Designing a helical minibinder against the chaperone modulator CbpM

The binder covers a long, largely hydrophobic strip of helical surface on CbpM, a chaperone modulator from Alphaproteobacteria. An acidic turn lies near one end of the strip and arginines near the other. The binder has 63 residues and lays two helices along this surface. All structures and binding effects described here come from computation, not from measurement.

Target sequence: MMRADEIVKAITALRRSDLDTWLSEKLIFAQEWEGEPIFSAMECARIRLICMLRYELEIDPETLPVVLSLVDQLYQTRQRLLSLAAAVAAQDESVQAAVFASLGRECGSACKKDPVSGVIGV

Starting binder: DFEFLFRINDMMEEMFEEFLRGLRRRRRRGEGSSEERRRELRDFLRFMRSLIRFIRSFLSRSR

A model of the two together, with the target as the first chain:
Amino acid sequence: MMRADEIVKAITALRRSDLDTWLSEKLIFAQEWEGEPIFSAMECARIRLICMLRYELEIDPETLPVVLSLVDQLYQTRQRLLSLAAAVAAQDESVQAAVFASLGRECGSACKKDPVSGVIGV
Amino acid sequence: DFEFLFRINDMMEEMFEEFLRGLRRRRRRGEGSSEERRRELRDFLRFMRSLIRFIRSFLSRSR
Repeated sequence: MMRADEIVKAITALRRSDLDTWLSEKLIFAQEWEGEPIFSAMECARIRLICMLRYELEIDPETLPVVLSLVDQLYQTRQRLLSLAAAVAAQDESVQAAVFASLGRECGSACKKDPVSGVIGV
Repeated sequence: DFEFLFRINDMMEEMFEEFLRGLRRRRRRGEGSSEERRRELRDFLRFMRSLIRFIRSFLSRSR
């Protein structure tokens, strides 16, 4: 986590007033600690991206939300892919459990009438 | 299927980074105008959003 004063010092082109503007426009988000805004590593990278677009590349301020929306959508898509992969893995286990439950029913039926020398047909 | 979608997602992230590196390189060389950079970025964003919609349609069908 990094305080706003630290980020402004770390990025030569960044002015505190620009940082405050981006907060008010909801282009970046801060947590608050003892009355000071603090930023995660992910938000610091977002601030560096905004600085590069605005100061180095001279991209218009109206395009910033579009770029940041794309970045957010790429991250969200990756998270959804990870979640889906985990769900499929869990379902494979459920299929195995259903097969074992089916086998248990067949075994129970065979044992009920004429048990054979301790072997139930496979 | 998931490997394919992960590869596309990784490719899009790499394309975005390479596109930005290209813009920065040309800016340092004094090539092109600010208006050209804005137009190129907007066209690139439109293309990338189309790819994201494509991936999302597969995720909806994969549920």

Every mutation is in the binder. Each design is built on and compared with the reference, the best design so far, which is initially the starting binder.

We begin with R37M+I52E. Arg37 bonds to the target's Leu57 backbone and pairs with its Glu58, while Ile52 rests against target Leu70, Gln73 and Leu74. If the binder is edited this way, it is predicted to bind much less strongly. No reliable complex emerges. Losing a salt bridge and putting a charge among leucines could each be responsible.

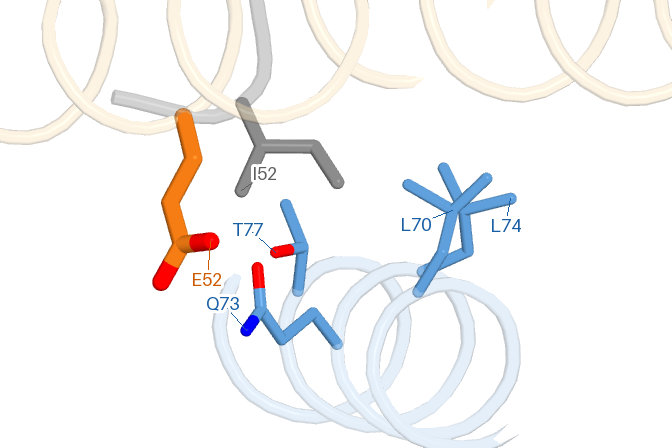
I52E beside target Leu70, Gln73, Leu74 and Thr77, with the old side chain gray, the new one orange and target residues blue. Dashes in these pictures mark polar contacts in a single prediction; the text counts only contacts that most of the models share.

In E13Q+M48R, the original Glu13 forms a salt bridge with target Arg78, and Met48 touches target Leu70. It would seem from the model that the pair leaves affinity far lower. The binder's placement is uncertain, but arginine plausibly suits the greasy leucine surface poorly.

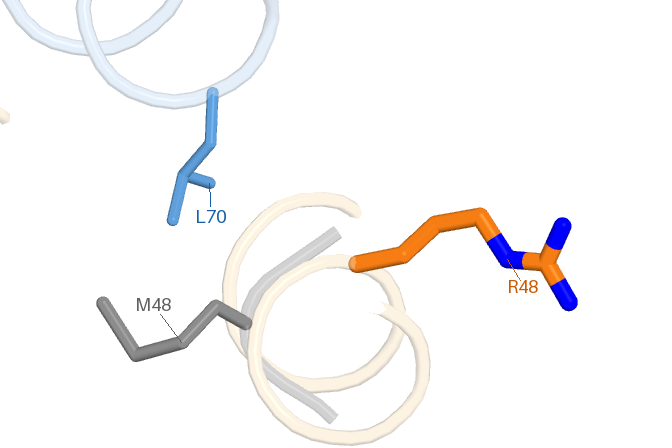
M48R near target Leu70.

L23D replaces a leucine that leans on target Leu57. As for this design, it ends up binding much worse in the prediction, with no dependable bound arrangement. Aspartate probably fails because it removes hydrophobic contact and brings negative charge toward the acidic turn.

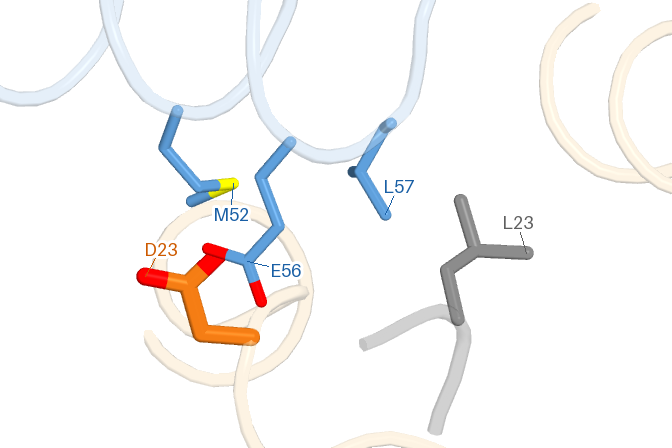
L23D with target Met52, Glu56 and Leu57.

L20R+R24Y changes two neighbors of target Met52. Arg24 also touches target Leu57 and pairs with target Glu56. The variant probably binds far worse, going by the model, and its contacts cannot be trusted. It may suffer both from charge at a hydrophobic position and from the missing ion pair.

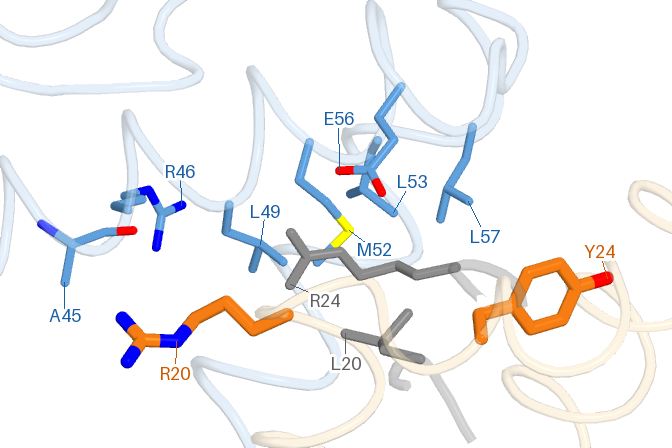
L20R and R24Y near target Leu49, Met52, Glu56 and Leu57.

E17W alters a glutamate with no lasting target contact. When you put it into the binder, predicted affinity rises. Trp17 reaches target Leu49, and its large ring likely covers hydrophobic surface that glutamate leaves unused. Other contacts adjust, with binder Arg28 gaining a salt bridge to target Glu56 and binder Arg38 losing one to target Asp60. This design becomes the reference.

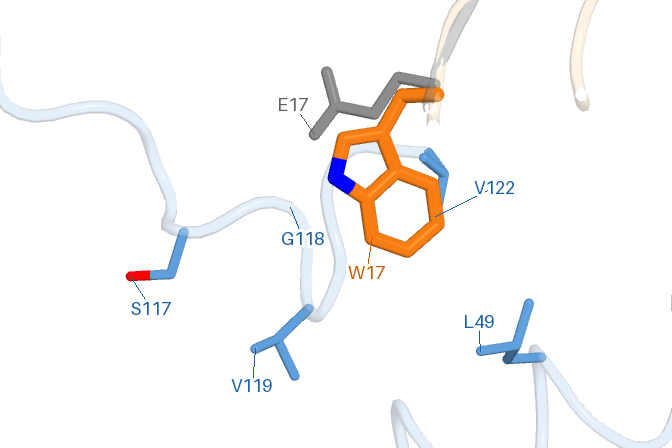
E17W with target Leu49, Val119 and Val122.

Next is R42N+R63F. Arg42 pairs with target Asp60, whereas the terminal Arg63 has no regular partner. In our computational screen, the combination is predicted to weaken binding. Asn42 only grazes target Thr63, and Phe63 finds nothing to hold. The lost charge pair is the likelier cause, although binder Arg38 regains its bridge to target Asp60.

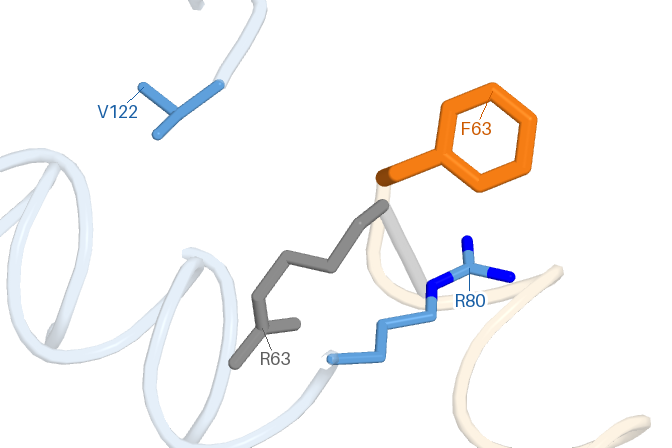
R63F with target Arg80 and Val122.

E3P+L59V+R63S changes two uninvolved residues along with Leu59, which touches target Leu81. With these mutations, the binder is expected to bind about as strongly. Val59 meets target Arg80 and Leu81, Ser63 brushes the surface and Pro3 stays clear. The binder's ends appear tolerant of these changes, and the reference stays.

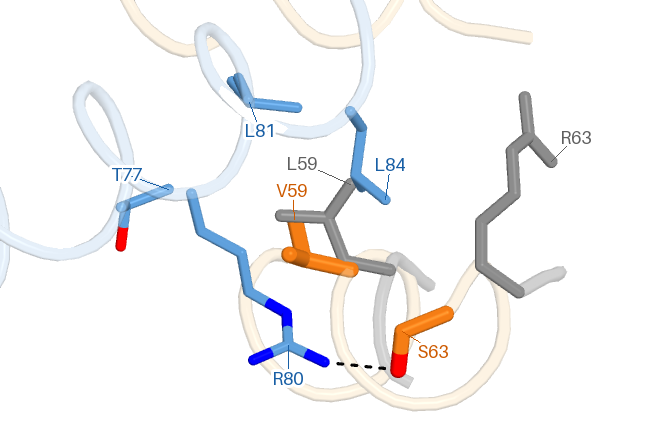
L59V and R63S beside target Thr77, Arg80, Leu81 and Leu84.

In R27Y+M48V, Arg27 starts out bonded to the target's Glu56 backbone, touching its Leu57 and paired with its Glu58. Met48 lies against target Leu70. These mutations would seem to leave computed affinity much lower, and no credible complex forms. Tyrosine lacks the charge, and valine may be too short and too poor a helix former.

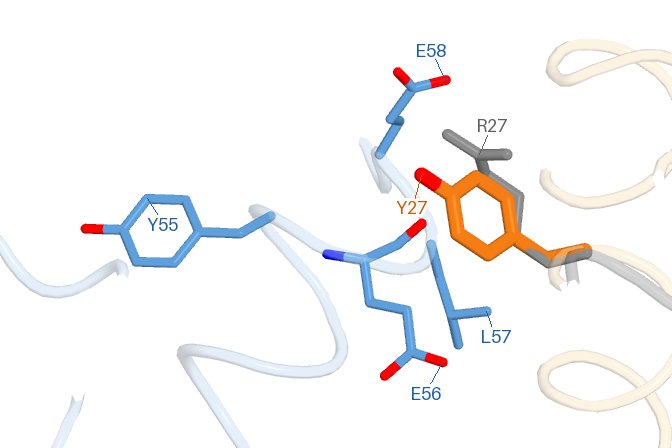
R27Y with target Tyr55, Glu56, Leu57 and Glu58.

R38K swaps an arginine that bonds to the target's Glu58 backbone and lies along its Ile59 and Asp60. Here the binder ends up with worse predicted binding. Lys38 pairs with target Asp60, but the backbone bond goes, as do binder Ser34's hydrogen bond and binder Arg42's salt bridge. Charge alone seems insufficient: arginine's broad guanidinium group may help organize this network.

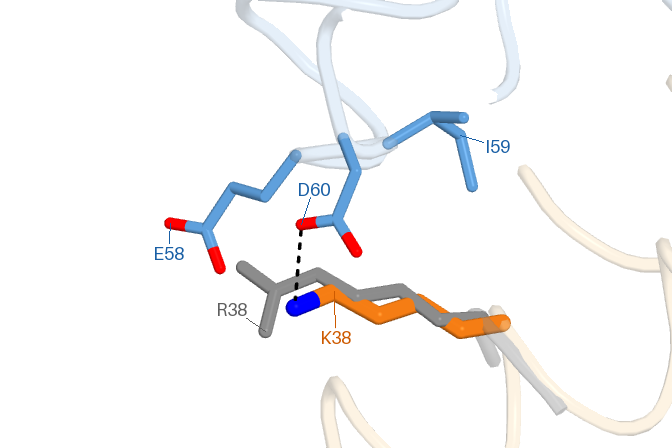
R38K beside target Glu58, Ile59 and Asp60.

E3Q+L23V+R24F involves the free Glu3, Leu23 against target Leu57, and Arg24, which touches target Met52 and pairs with target Glu56. This variant is modelled as binding far worse. The binder shifts, with Val23 still on target Leu57 and Phe24 spread over target Met52, Leu53, Glu56 and Leu57. The added hydrophobic contact apparently cannot offset the lost salt bridge and altered fit.

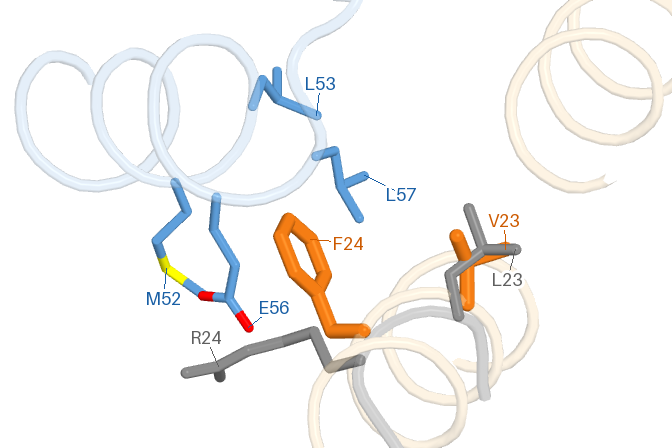
L23V and R24F with target Met52, Leu53, Glu56 and Leu57.

F16Y+R27F+R42E changes the phenylalanine nestled among target Val67, Leu70, Val71 and Leu74, plus the arginines paired with target Glu58 and Asp60. When you introduce all three, predicted affinity falls sharply and the binding geometry is unresolved. A buried hydroxyl, a lost charge and a glutamate facing aspartate are all plausible liabilities.

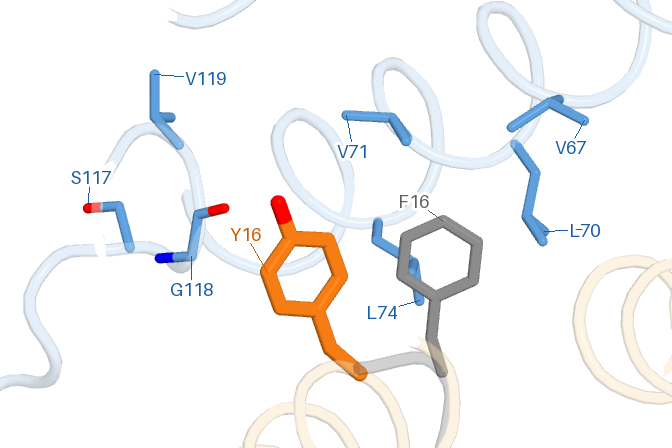
F16Y among target Val67, Leu70, Val71 and Leu74.

R56Y replaces an arginine that sits near the like charge of target Arg80. The calculation predicts weaker binding. Yet Tyr56 bonds to the target's Gln73 backbone, and both touches and bonds to its Thr77. These seemingly favorable contacts do not explain the result.

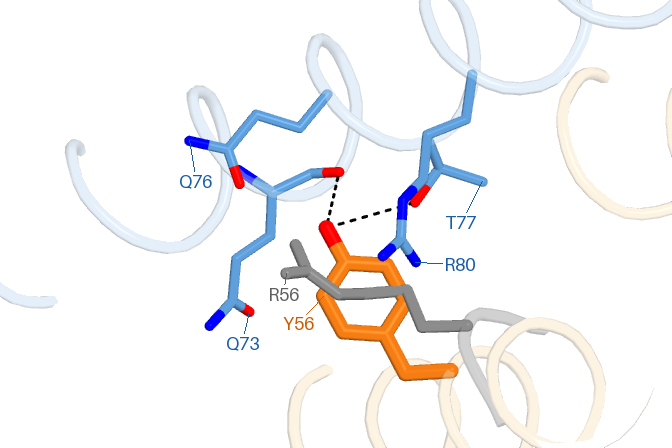
R56Y with target Gln73, Gln76, Thr77 and Arg80.

R27F+R38F substitutes two arginines that hydrogen-bond to the backbone of the target's acidic turn. So edited, the binder is predicted to bind much less strongly. It docks differently, with Phe27 over target Glu56, Leu57 and Glu58, and Phe38 against target Thr63, Val66 and Val67. Rings cannot supply those hydrogen bonds, which probably help fix the binder's position.

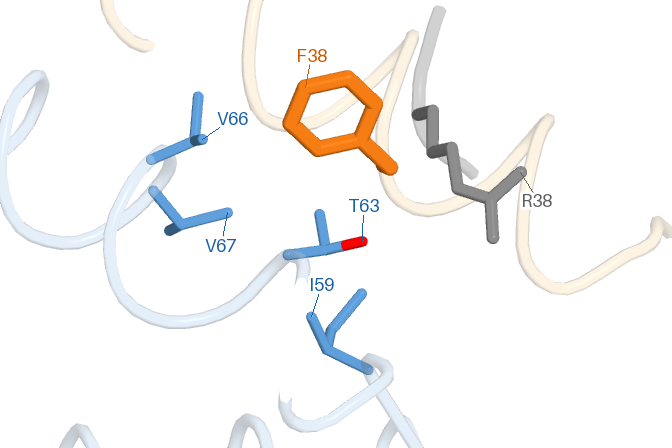
R38F with target Ile59, Thr63, Val66 and Val67.

L23F+R38F changes the leucine on target Leu57 and, again, the arginine on the target's Glu58 backbone. Modelled affinity would seem to be far lower, with no convincing placement. Losing Arg38 is suspect, given the lysine result, and Phe23 may also crowd its site.

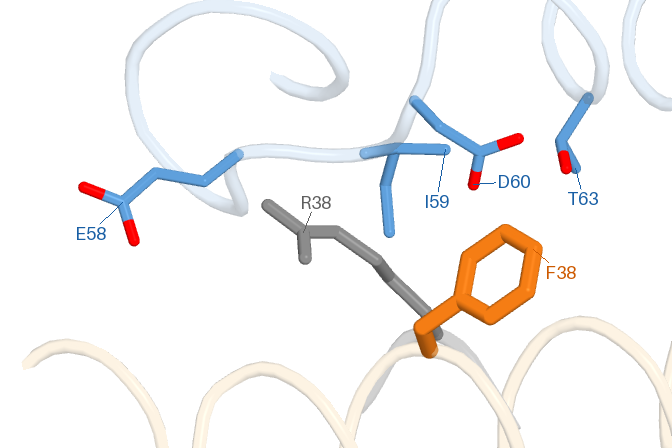
R38F beside target Glu58, Ile59, Asp60 and Thr63.

In I52L+I55L, Ile52 contacts target Leu70, Gln73 and Leu74, while Ile55 only skims target Thr77. With this pair, the binder ends up binding better in the model. Leu52 keeps just target Gln73, and Leu55 settles against target Thr77. Contacts alone hardly account for the gain, so leucine's greater helix preference may contribute. Both mutations join the reference.

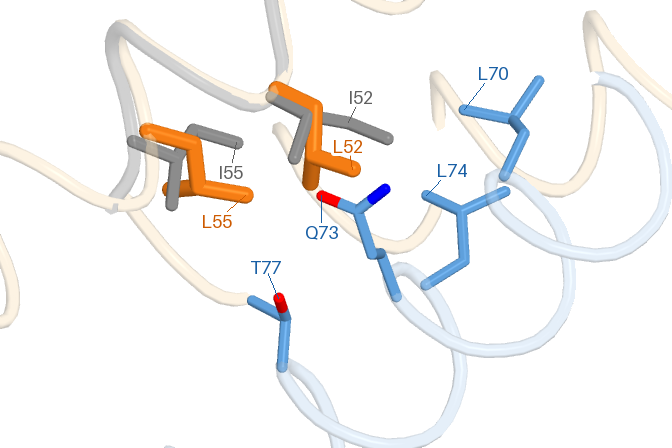
I52L and I55L with target Leu70, Gln73, Leu74 and Thr77.

Now take F6L+E13I+L41M. Phe6 touches target Leu81, Leu82 and Ala85, Glu13 touches target Leu74 and pairs with target Arg78, and Leu41 meets target Ile59 and Thr63. The variant probably binds better, by prediction. Leu6 lies against target Arg78, Leu81 and Leu82, Ile13 against target Leu74, Tyr75 and Arg78, and Met41 against target Ile59 and Val67. Binder Asn9 and Trp17 gain hydrogen bonds to the target's Leu74 backbone and Tyr75, respectively. A closer fit may outweigh the lost salt bridge, though no single mutation can be credited. All three enter the reference.

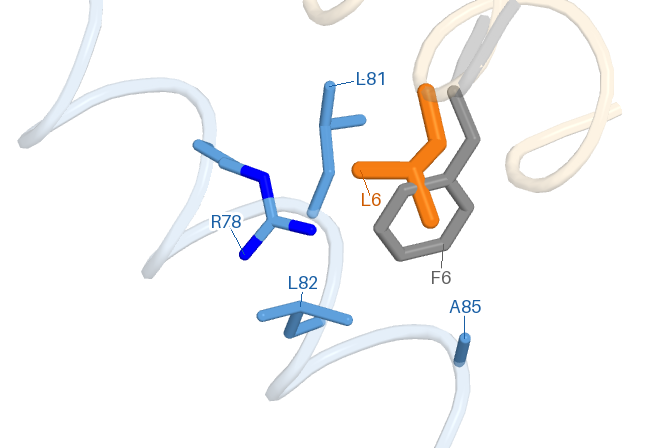
F6L beside target Arg78, Leu81, Leu82 and Ala85.

R24Y+R37K+L59Y changes the arginines paired with target Glu56 and Glu58, and the leucine on target Leu81. When you make these substitutions, expected affinity falls. Tyr24 merely touches target Glu56 and Lys37 disengages, while Tyr59 spans target Thr77, Arg80, Leu81 and Leu84. Losses at the acidic turn likely outweigh that broader contact.

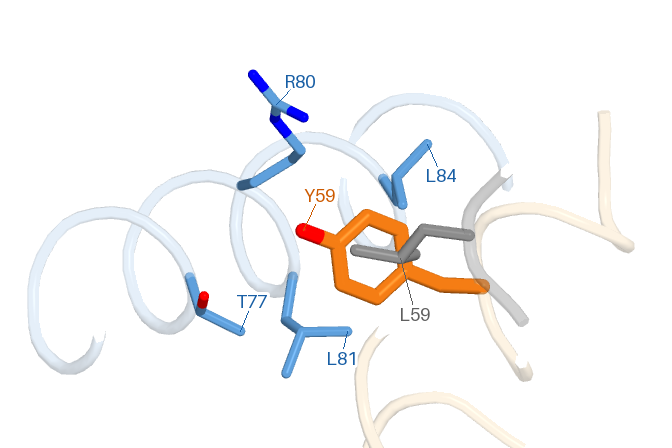
L59Y with target Thr77, Arg80, Leu81 and Leu84.

The best design overall therefore carries F6L+E13I+E17W+L41M+I52L+I55L. Its interface is modelled with confidence, and it is predicted to bind far better than the starting binder.

Final binder: DFEFLLRINDMMIEMFWEFLRGLRRRRRRGEGSSEERRREMRDFLRFMRSLLRFLRSFLSRSR

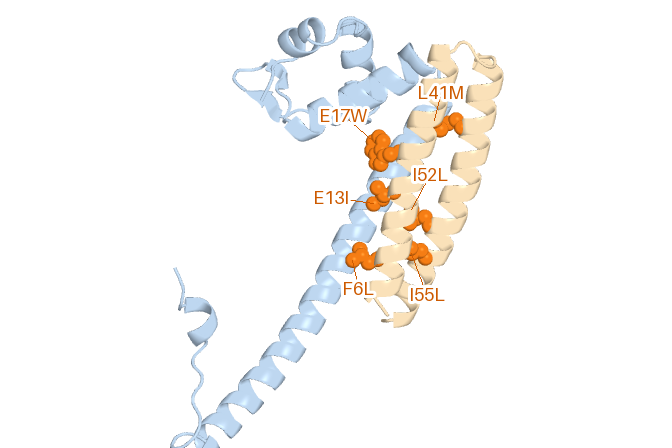
The final complex, with the target pale blue, the binder pale orange and side chains that differ from the start as orange spheres.

The predictions favor hydrophobic side chains along the target's helices. On the binder, Leu6 and Ile13 cover the stretch from target Leu74 to Leu82, while Phe16, Met41, Leu45 and Met48 cover the region around target Val67 and Leu70. Binder Leu20 and Leu23 meet target Met52 and Leu57. Tryptophan at binder position 17, reaching target Leu49, is the one gain traceable to a single mutation, and the leucine pair at 52 and 55 is also favored.

At target Glu56, Glu58 and Asp60, the predictions favor arginine at binder positions 24, 27, 37, 38 and 42, offering both charge and hydrogen bonds. Only position 38 is tested alone, and there even lysine falls short. The models argue against aromatic replacements for these arginines, tyrosine at 56, and charges at hydrophobic positions such as 20, 23, 48 and 52, though much of that evidence comes from combined mutations.